Side-chain swaps in a minibinder against a peptidase M13 C-terminal domain-containing protein

The target is a peptidase M13 C-terminal domain-containing protein, possibly represented by a single domain.

Target sequence: MFWFAGFEKRSRRSPALFDWWSPSVKATFQKNAKCLADQYSTFPVLGLDGKTLLGHLNGELTLGENIADNGGLKLAYLAYLRAKASEPSIAEIGYDDKKLYFTAFAQGWCEKRSDAAATLLLNTDPHSPGKWRVHGPLYNSAAFADAFQCKAGSPMNPVNKCIVW

Starting binder sequence: DELTMAVRSFQFQVENGLPINDSMARMIRAAAKVNPKNSERLEEIAEKIEKAESKEDAEEILEELKELQ

The two are predicted to dock like this:
Amino acid sequence: MFWFAGFEKRSRRSPALFDWWSPSVKATFQKNAKCLADQYSTFPVLGLDGKTLLGHLNGELTLGENIADNGGLKLAYLAYLRAKASEPSIAEIGYDDKKLYFTAFAQGWCEKRSDAAATLLLNTDPHSPGKWRVHGPLYNSAAFADAFQCKAGSPMNPVNKCIVW
Amino acid sequence: DELTMAVRSFQFQVENGLPINDSMARMIRAAAKVNPKNSERLEEIAEKIEKAESKEDAEEILEELKELQ
Repeated sequence: MFWFAGFEKRSRRSPALFDWWSPSVKATFQKNAKCLADQYSTFPVLGLDGKTLLGHLNGELTLGENIADNGGLKLAYLAYLRAKASEPSIAEIGYDDKKLYFTAFAQGWCEKRSDAAATLLLNTDPHSPGKWRVHGPLYNSAAFADAFQCKAGSPMNPVNKCIVW
Repeated sequence: DELTMAVRSFQFQVENGLPINDSMARMIRAAAKVNPKNSERLEEIAEKIEKAESKEDAEEILEELKELQ
């Protein structure tokens, strides 16, 4: 998985890319990425008893994965909405259909690990644990909060969201 | 747009030396579903991401992804 770890390099070439990678756009992206790193570093990992604290996520170690998980949720939801809208009999996508998407998303991340395995992976695995691969992106998803009509400030709809996209 | 999201995310990973893995491939496949024009090419790129083993592989894939913009 790691092909180049622990060291950062920056390209000095003028971007052949779009203008979105100007110095100010890049700085904004890095700031938003830091928001995710800090947020995920607050996530506790509990043992199988649901009480024993094994540690906290390493938001820096898992950052790349977390950016992709958050972006992937947003894009996959967009794809779902477009598929529903293309059905001939659909006039409007209701809240039940929106909820179904997020329920199916959450069901795909069931996992169960021993305390020893969870502790080992916490410090070495660039993936967030399954719980936080679900809850992390949902915390940051206004679409999820809309689908479930969560009040602002509720546990699954925090006011301070990390928006990379 | 969805291509911009994919390019920015992947470029950030490559430039910062972050691990490249199944989450990024999954994001690219989600982008393919909302971009019919580039759908087949994005699926091919996602597969290359899953098989990438070196910095050189990742840099080549990034250039392929940029060409779709």

All structures and outcomes here are computed predictions, with no affinity measurements behind them.

Round 1. With F12E, the modelled interface deteriorates sharply. Binder Phe12, in helix 1, sits among target Phe29, Ala33, Leu63 and Ile67, whereas the glutamate variant has no reliable placement on the target. Removing an aromatic ring and putting a charge into this hydrophobic patch is probably costly on both counts. The starting sequence remains the working design.

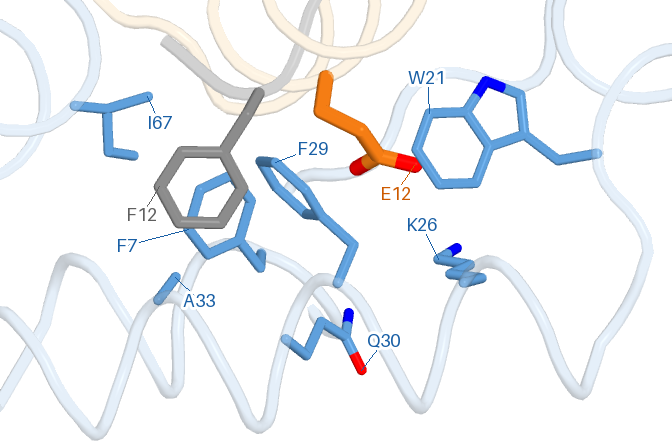
Binder swap F12E near target Phe29, Ala33 and Ile67, with the old side chain in gray, the new one in orange and target residues in blue. Only one of the repeated predictions is pictured each time, with dashes for its possible hydrogen bonds; only those that persist from model to model count as bonds in the text.

Round 2. P19K leaves the modelled interface essentially unchanged. Proline and lysine at this binder loop position both rest against target Pro126, suggesting that the contact needs no proline ring and gains little from a charge. The swap is not kept.

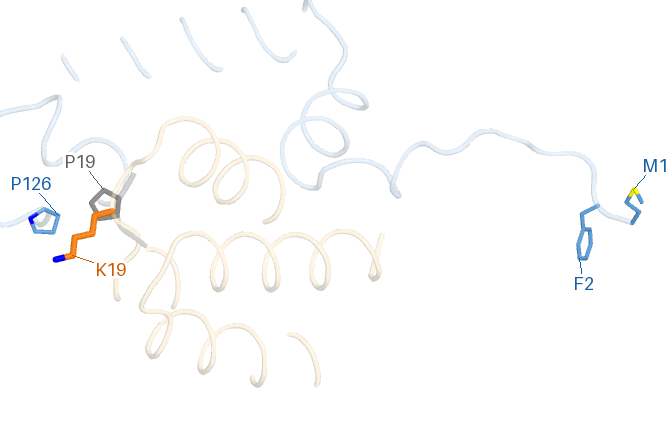
Binder swap P19K near target Met1, Phe2 and Pro126.

Round 3. M27W causes a large deterioration of the modelled interface. Binder Met27, in helix 2, lies across target Ala68, Gly71, Gly72, Leu75 and Trp165, and with tryptophan the binding geometry becomes uncertain. A flexible methionine can follow the shallow surface that glycines leave on a helix, where a rigid indole may hold the chains apart. Met27 stays.

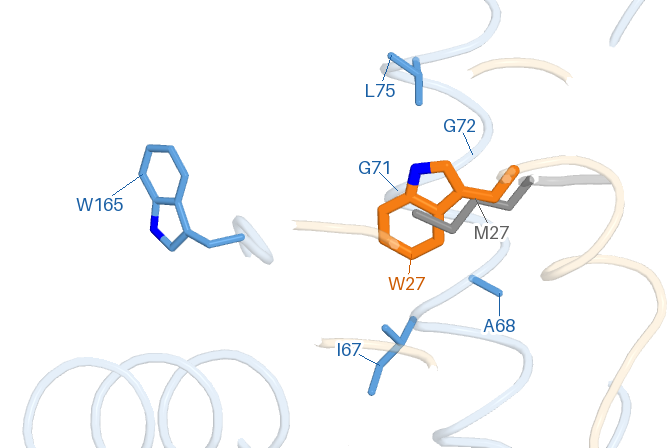
Binder swap M27W beside target Ala68, Gly71, Gly72, Leu75 and Trp165.

Round 4. After M5V, the modelled interface deteriorates. Met5 reaches from binder helix 1 to target Leu75 and Trp165, while the valine variant yields no dependable complex. Valine is also hydrophobic, but it is shorter and less suited to a helix, and either difference could matter. The working design keeps methionine.

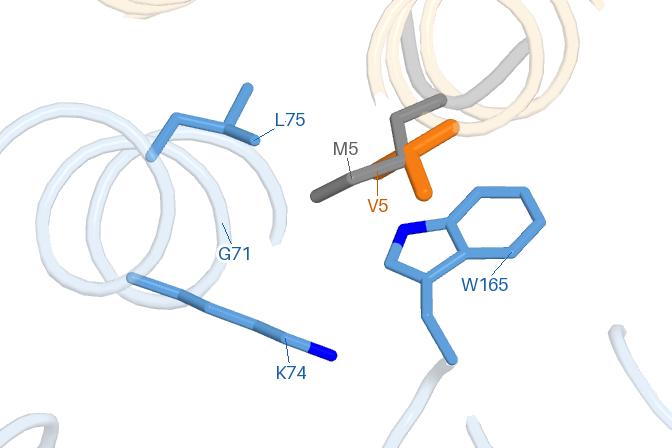
Binder swap M5V near target Lys74, Leu75 and Trp165.

Round 5. K55R makes no appreciable difference to the modelled interface. Lys55, in binder helix 4, has no persistent target contact, and arginine only grazes target Trp3 and Lys9. A salt bridge appears elsewhere, between binder Asp22 and target Arg133, without a net benefit. This peripheral, charge-preserving swap is set aside.

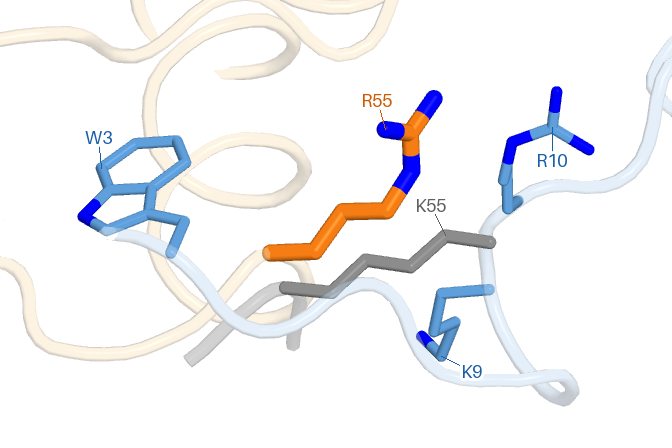
Binder swap K55R with target Trp3, Lys9 and Arg10.

Round 6. A30I makes the modelled interface deteriorate. Binder Ala30, in helix 2, fits against target Leu75 and Ala76, and the isoleucine variant cannot be placed with confidence. Closely packed helices often leave room for little more than a methyl group, so crowding is a plausible cause. Alanine is retained.

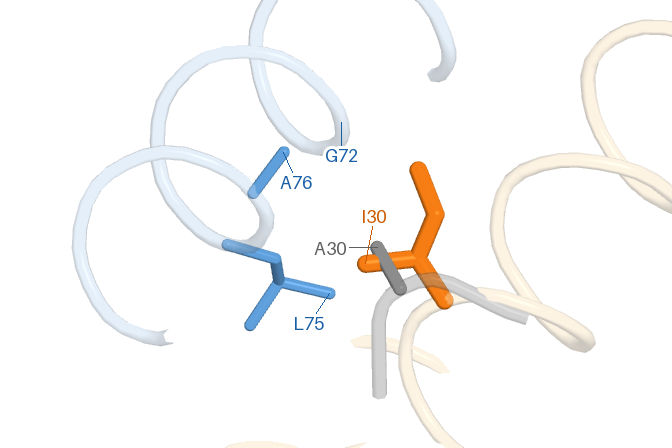
Binder swap A30I facing target Gly72, Leu75 and Ala76.

Round 7. Under M24F+S54Q, the modelled interface deteriorates. Binder Met24, in helix 2, touches target Ala68, while binder Ser54 lies in a loop with no lasting target contact. The variant has no well-defined bound arrangement. A poorly fitting ring at position 24 is the likelier cause, but the swaps are not tested separately, and both are dropped.

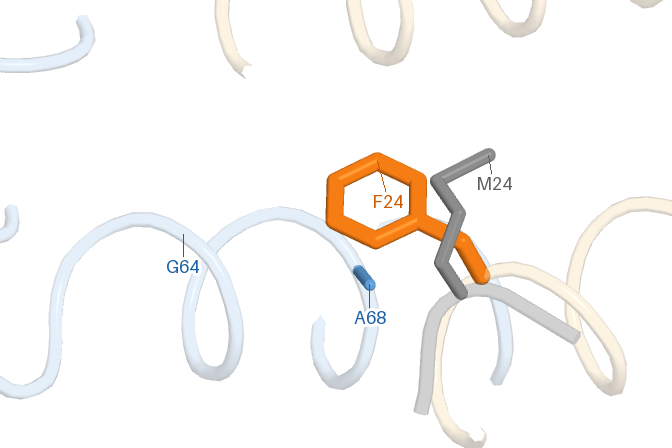
Binder swap M24F near target Gly64 and Ala68.

Round 8. With S23I+K55Q, the modelled interface deteriorates severely. Ser23, near the start of binder helix 2, hydrogen-bonds to target Glu65, Asp69 and Arg133, whereas binder Lys55 has no regular partner. The variant's position on the target is unresolved. Isoleucine may be too bulky and nonpolar for this charged site, although a contribution from K55Q cannot be excluded. Neither swap is kept.

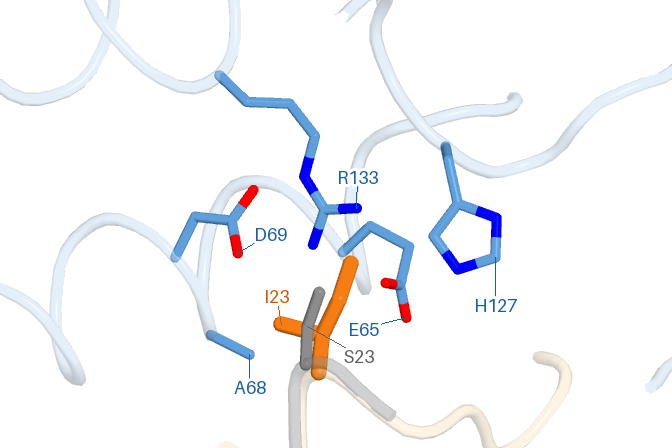
Binder swap S23I, overlaid on the earlier design's pose, with target Glu65, Asp69, His127 and Arg133.

Round 9. L18I+E63K leads to a deterioration of the modelled interface. Binder Leu18, in a loop, only brushes target Glu60 and Gly64, and binder Glu63, in helix 4, scarcely reaches target Arg13. The variant gives no trustworthy pose, which such slight contacts do not explain. The working design stays as it is.

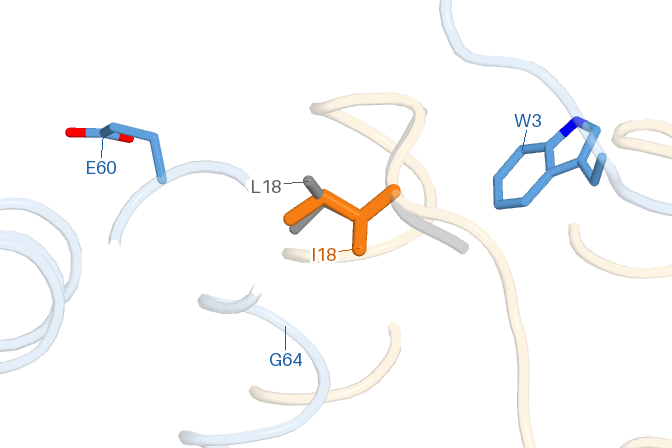
Binder swap L18I near target Trp3, Glu60 and Gly64.

Round 10. Following E2R, the modelled interface deteriorates greatly. Binder Glu2, at the start of helix 1, leans on target Leu75, and the arginine variant finds no convincing docking position. The same target helix carries Lys74 and Arg82, so reversing the charge may introduce repulsion, though the packing contact alone does not establish this. Glu2 stays.

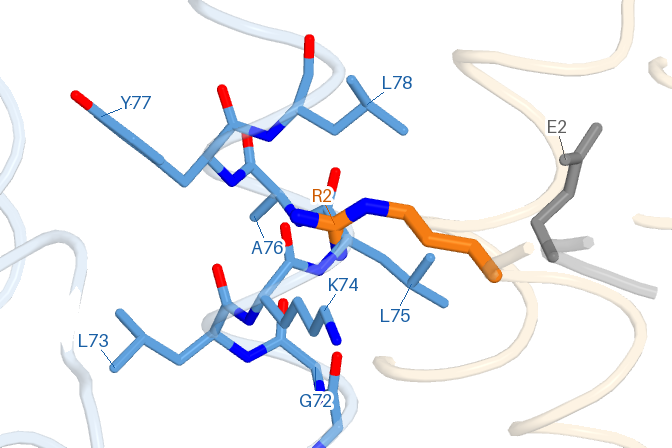
Binder swap E2R, overlaid on the earlier design's pose, with target Lys74, Leu75 and Leu78.

Round 11. R8Y causes the modelled interface to deteriorate. Binder Arg8, in helix 1, lies against target Trp20 and Phe29, and tyrosine extends this contact to target Trp21 and Val25. Elsewhere, however, binder Met5 loses target Leu75, binder Met27 loses target Gly71, and binder Arg26 loses its salt bridge to target Asp69. The ring may gain its local packing by shifting the rest of the binder. It is not adopted.

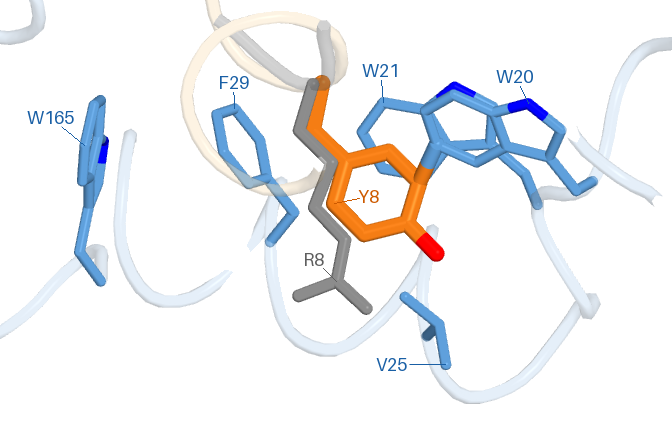
Binder swap R8Y among target Trp20, Trp21, Val25 and Phe29.

Round 12. With N21T+S54L, the modelled interface improves. Binder Asn21, in the loop before helix 2, simply rests against target Glu65. Threonine contacts both target Glu65 and His127, hydrogen-bonds to each and adds a backbone hydrogen bond to Glu65. Binder position 54 still makes no steady target contact. Meanwhile, binder Lys66 gains target Trp20, and the salt bridge from binder Arg26 to target Asp69 disappears. The contacts point toward position 21, but its effect is not isolated. Both swaps enter the working design.

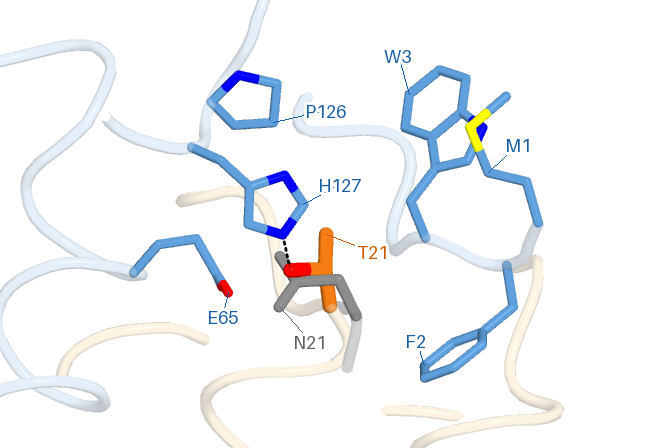
Binder swap N21T near target Glu65, Pro126 and His127.

Round 13. T21G improves the modelled interface substantially. Glycine gives up the threonine side chain's contacts with target Glu65 and His127 but keeps the backbone hydrogen bond to Glu65, and binder Asp22 now makes one too. Binder Leu18 gains packing against target Leu63, as does binder Arg8 against target Trp165. The hydrogen bond from binder Gln13 to the target Gly64 backbone is lost, along with the salt bridge from binder Glu15 to target Lys26. Glycine's small size and conformational freedom probably let the main chain settle closer to Glu65. The swap is carried forward.

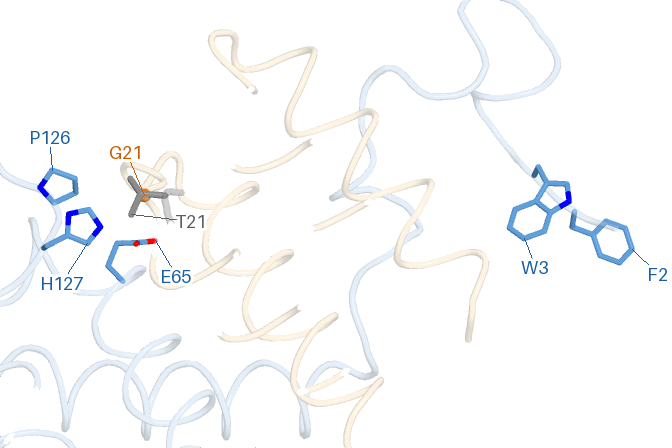
Binder swap T21G beside target Glu65, Pro126 and His127.

Round 14. E2D+G21S brings a steep deterioration of the modelled interface. In the working design, binder Glu2 touches target Leu75 and Leu78 and forms a salt bridge with target Arg82; the shorter aspartate retains only Leu75. Binder Ser21 hydrogen-bonds to target Glu65, but glycine's backbone bond is gone. Binder Met5 trades target Leu75 for Phe29, binder Gln13 moves its hydrogen bond from target Glu65 to the Gly64 backbone, and binder Arg8 leaves target Trp165. Lost reach at position 2, added bulk at position 21, or both could be responsible. The pair is discarded.

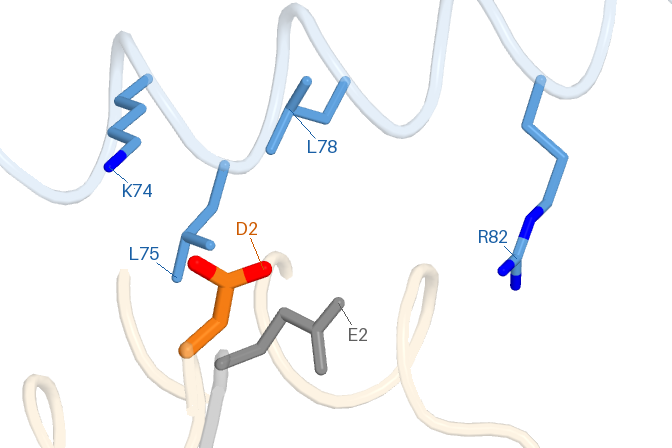
Binder swap E2D with target Leu75, Leu78 and Arg82.

Round 15. After S23G, the modelled interface improves. The binder loses serine's side-chain hydrogen bonds to target Glu65, Asp69 and Arg133, but Gly23 keeps the backbone bond to Glu65, and binder Met24 gains its own. The first turn of a helix exposes amide groups that suit a carboxylate, and removing the side chain may give Glu65 better access to them. This suggests that any harm from isoleucine in round 8 comes more from bulk than from the missing hydroxyl. Gly23 joins the working design.

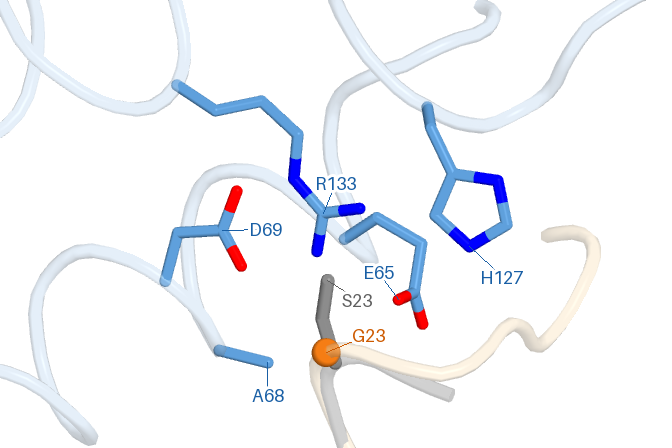
Binder swap S23G near target Glu65, Asp69 and Arg133.

Round 16. With E15K, the modelled interface holds roughly level. Binder Glu15, in helix 1, hardly meets target Phe18, whereas lysine lies against target Leu17 and Phe18, and binder Phe12 gains target Trp21. The added packing brings no clear advantage, and the sign of the charge seems unimportant here. Glutamate is retained.

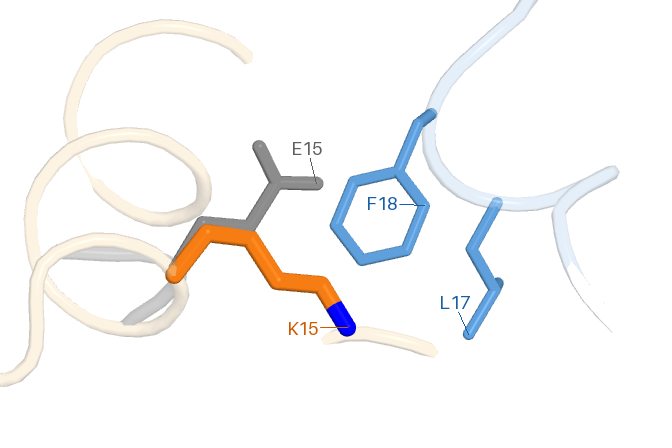
Binder swap E15K beside target Leu17 and Phe18.

Round 17. On introducing R8I, the modelled interface deteriorates. Binder Arg8 at this stage rests on target Trp21, and isoleucine touches target Phe29 and Trp165 as well, so the contacts do not explain the result. Since tyrosine also fares worse, arginine's flexibility, charge or helix preference may matter more than extra nonpolar contact. Arg8 stays.

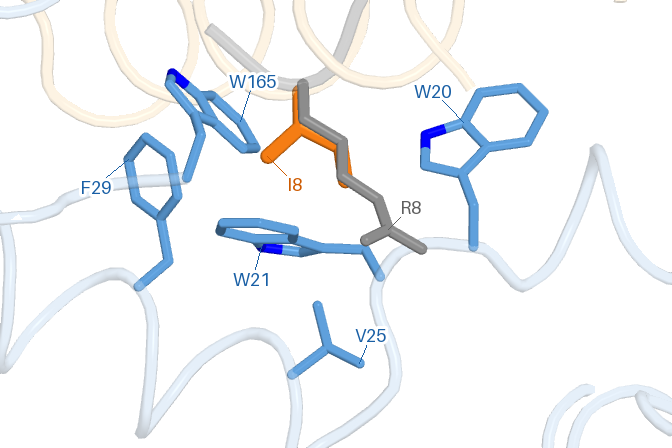
Binder swap R8I among target Trp21, Phe29 and Trp165.

Round 18. K66R leaves the modelled interface much as it is. Lys66, in binder helix 4, contacts target Phe18, while arginine contacts target Trp20 instead. Either long, basic side chain can lie along an aromatic ring, apparently to similar effect. The swap is not carried forward.

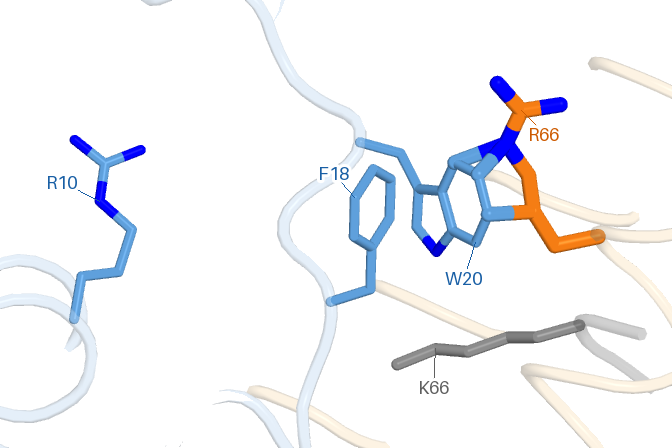
Binder swap K66R near target Arg10, Phe18 and Trp20.

The best design overall is the working design from round 15. It differs from the start by N21G+S23G+S54L, and its modelled interface is greatly improved and confidently predicted.

Final binder sequence: DELTMAVRSFQFQVENGLPIGDGMARMIRAAAKVNPKNSERLEEIAEKIEKAELKEDAEEILEELKELQ

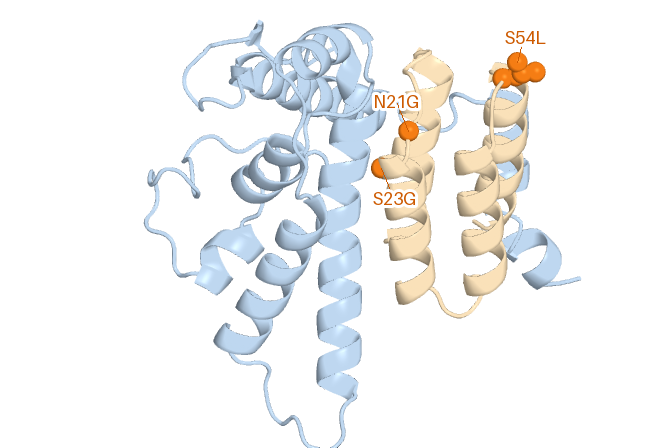
The whole final complex, with the target in pale blue, the binder in pale orange and side chains that differ from the start as orange spheres.

Against this target, the predictions favor a binder that offers its main chain to target Glu65. Binder residues 21 to 24, at the entrance to helix 2, all make backbone hydrogen bonds to that residue, and glycine is the best option tried at positions 21 and 23, even over side chains that hydrogen-bond well. Alongside them, binder Asp22 engages target His127 and Arg133. Binder Leu54 has no demonstrated contribution of its own.

The predictions also favor nonpolar side chains matched in size to their sites: an aromatic binder Phe12 in the patch around target Phe29 and Ile67, flexible methionines at binder positions 5 and 27 against target Leu75 and Trp165, and a small binder Ala30 against target Leu75 and Ala76. Binder Met24 is probably worth keeping, though it is only changed as part of a pair. Binder position 2 is best served by a glutamate long enough to reach target Arg82, and position 8 by arginine, while the swaps tried alone at 15, 19, 55 and 66 matter little.

The changes predicted to weaken binding, and so to be avoided, are a buried charge at binder position 12, a positive charge at 2, a short branched residue at 5, tyrosine or isoleucine at 8, and added bulk at 21, 23, 27 or 30.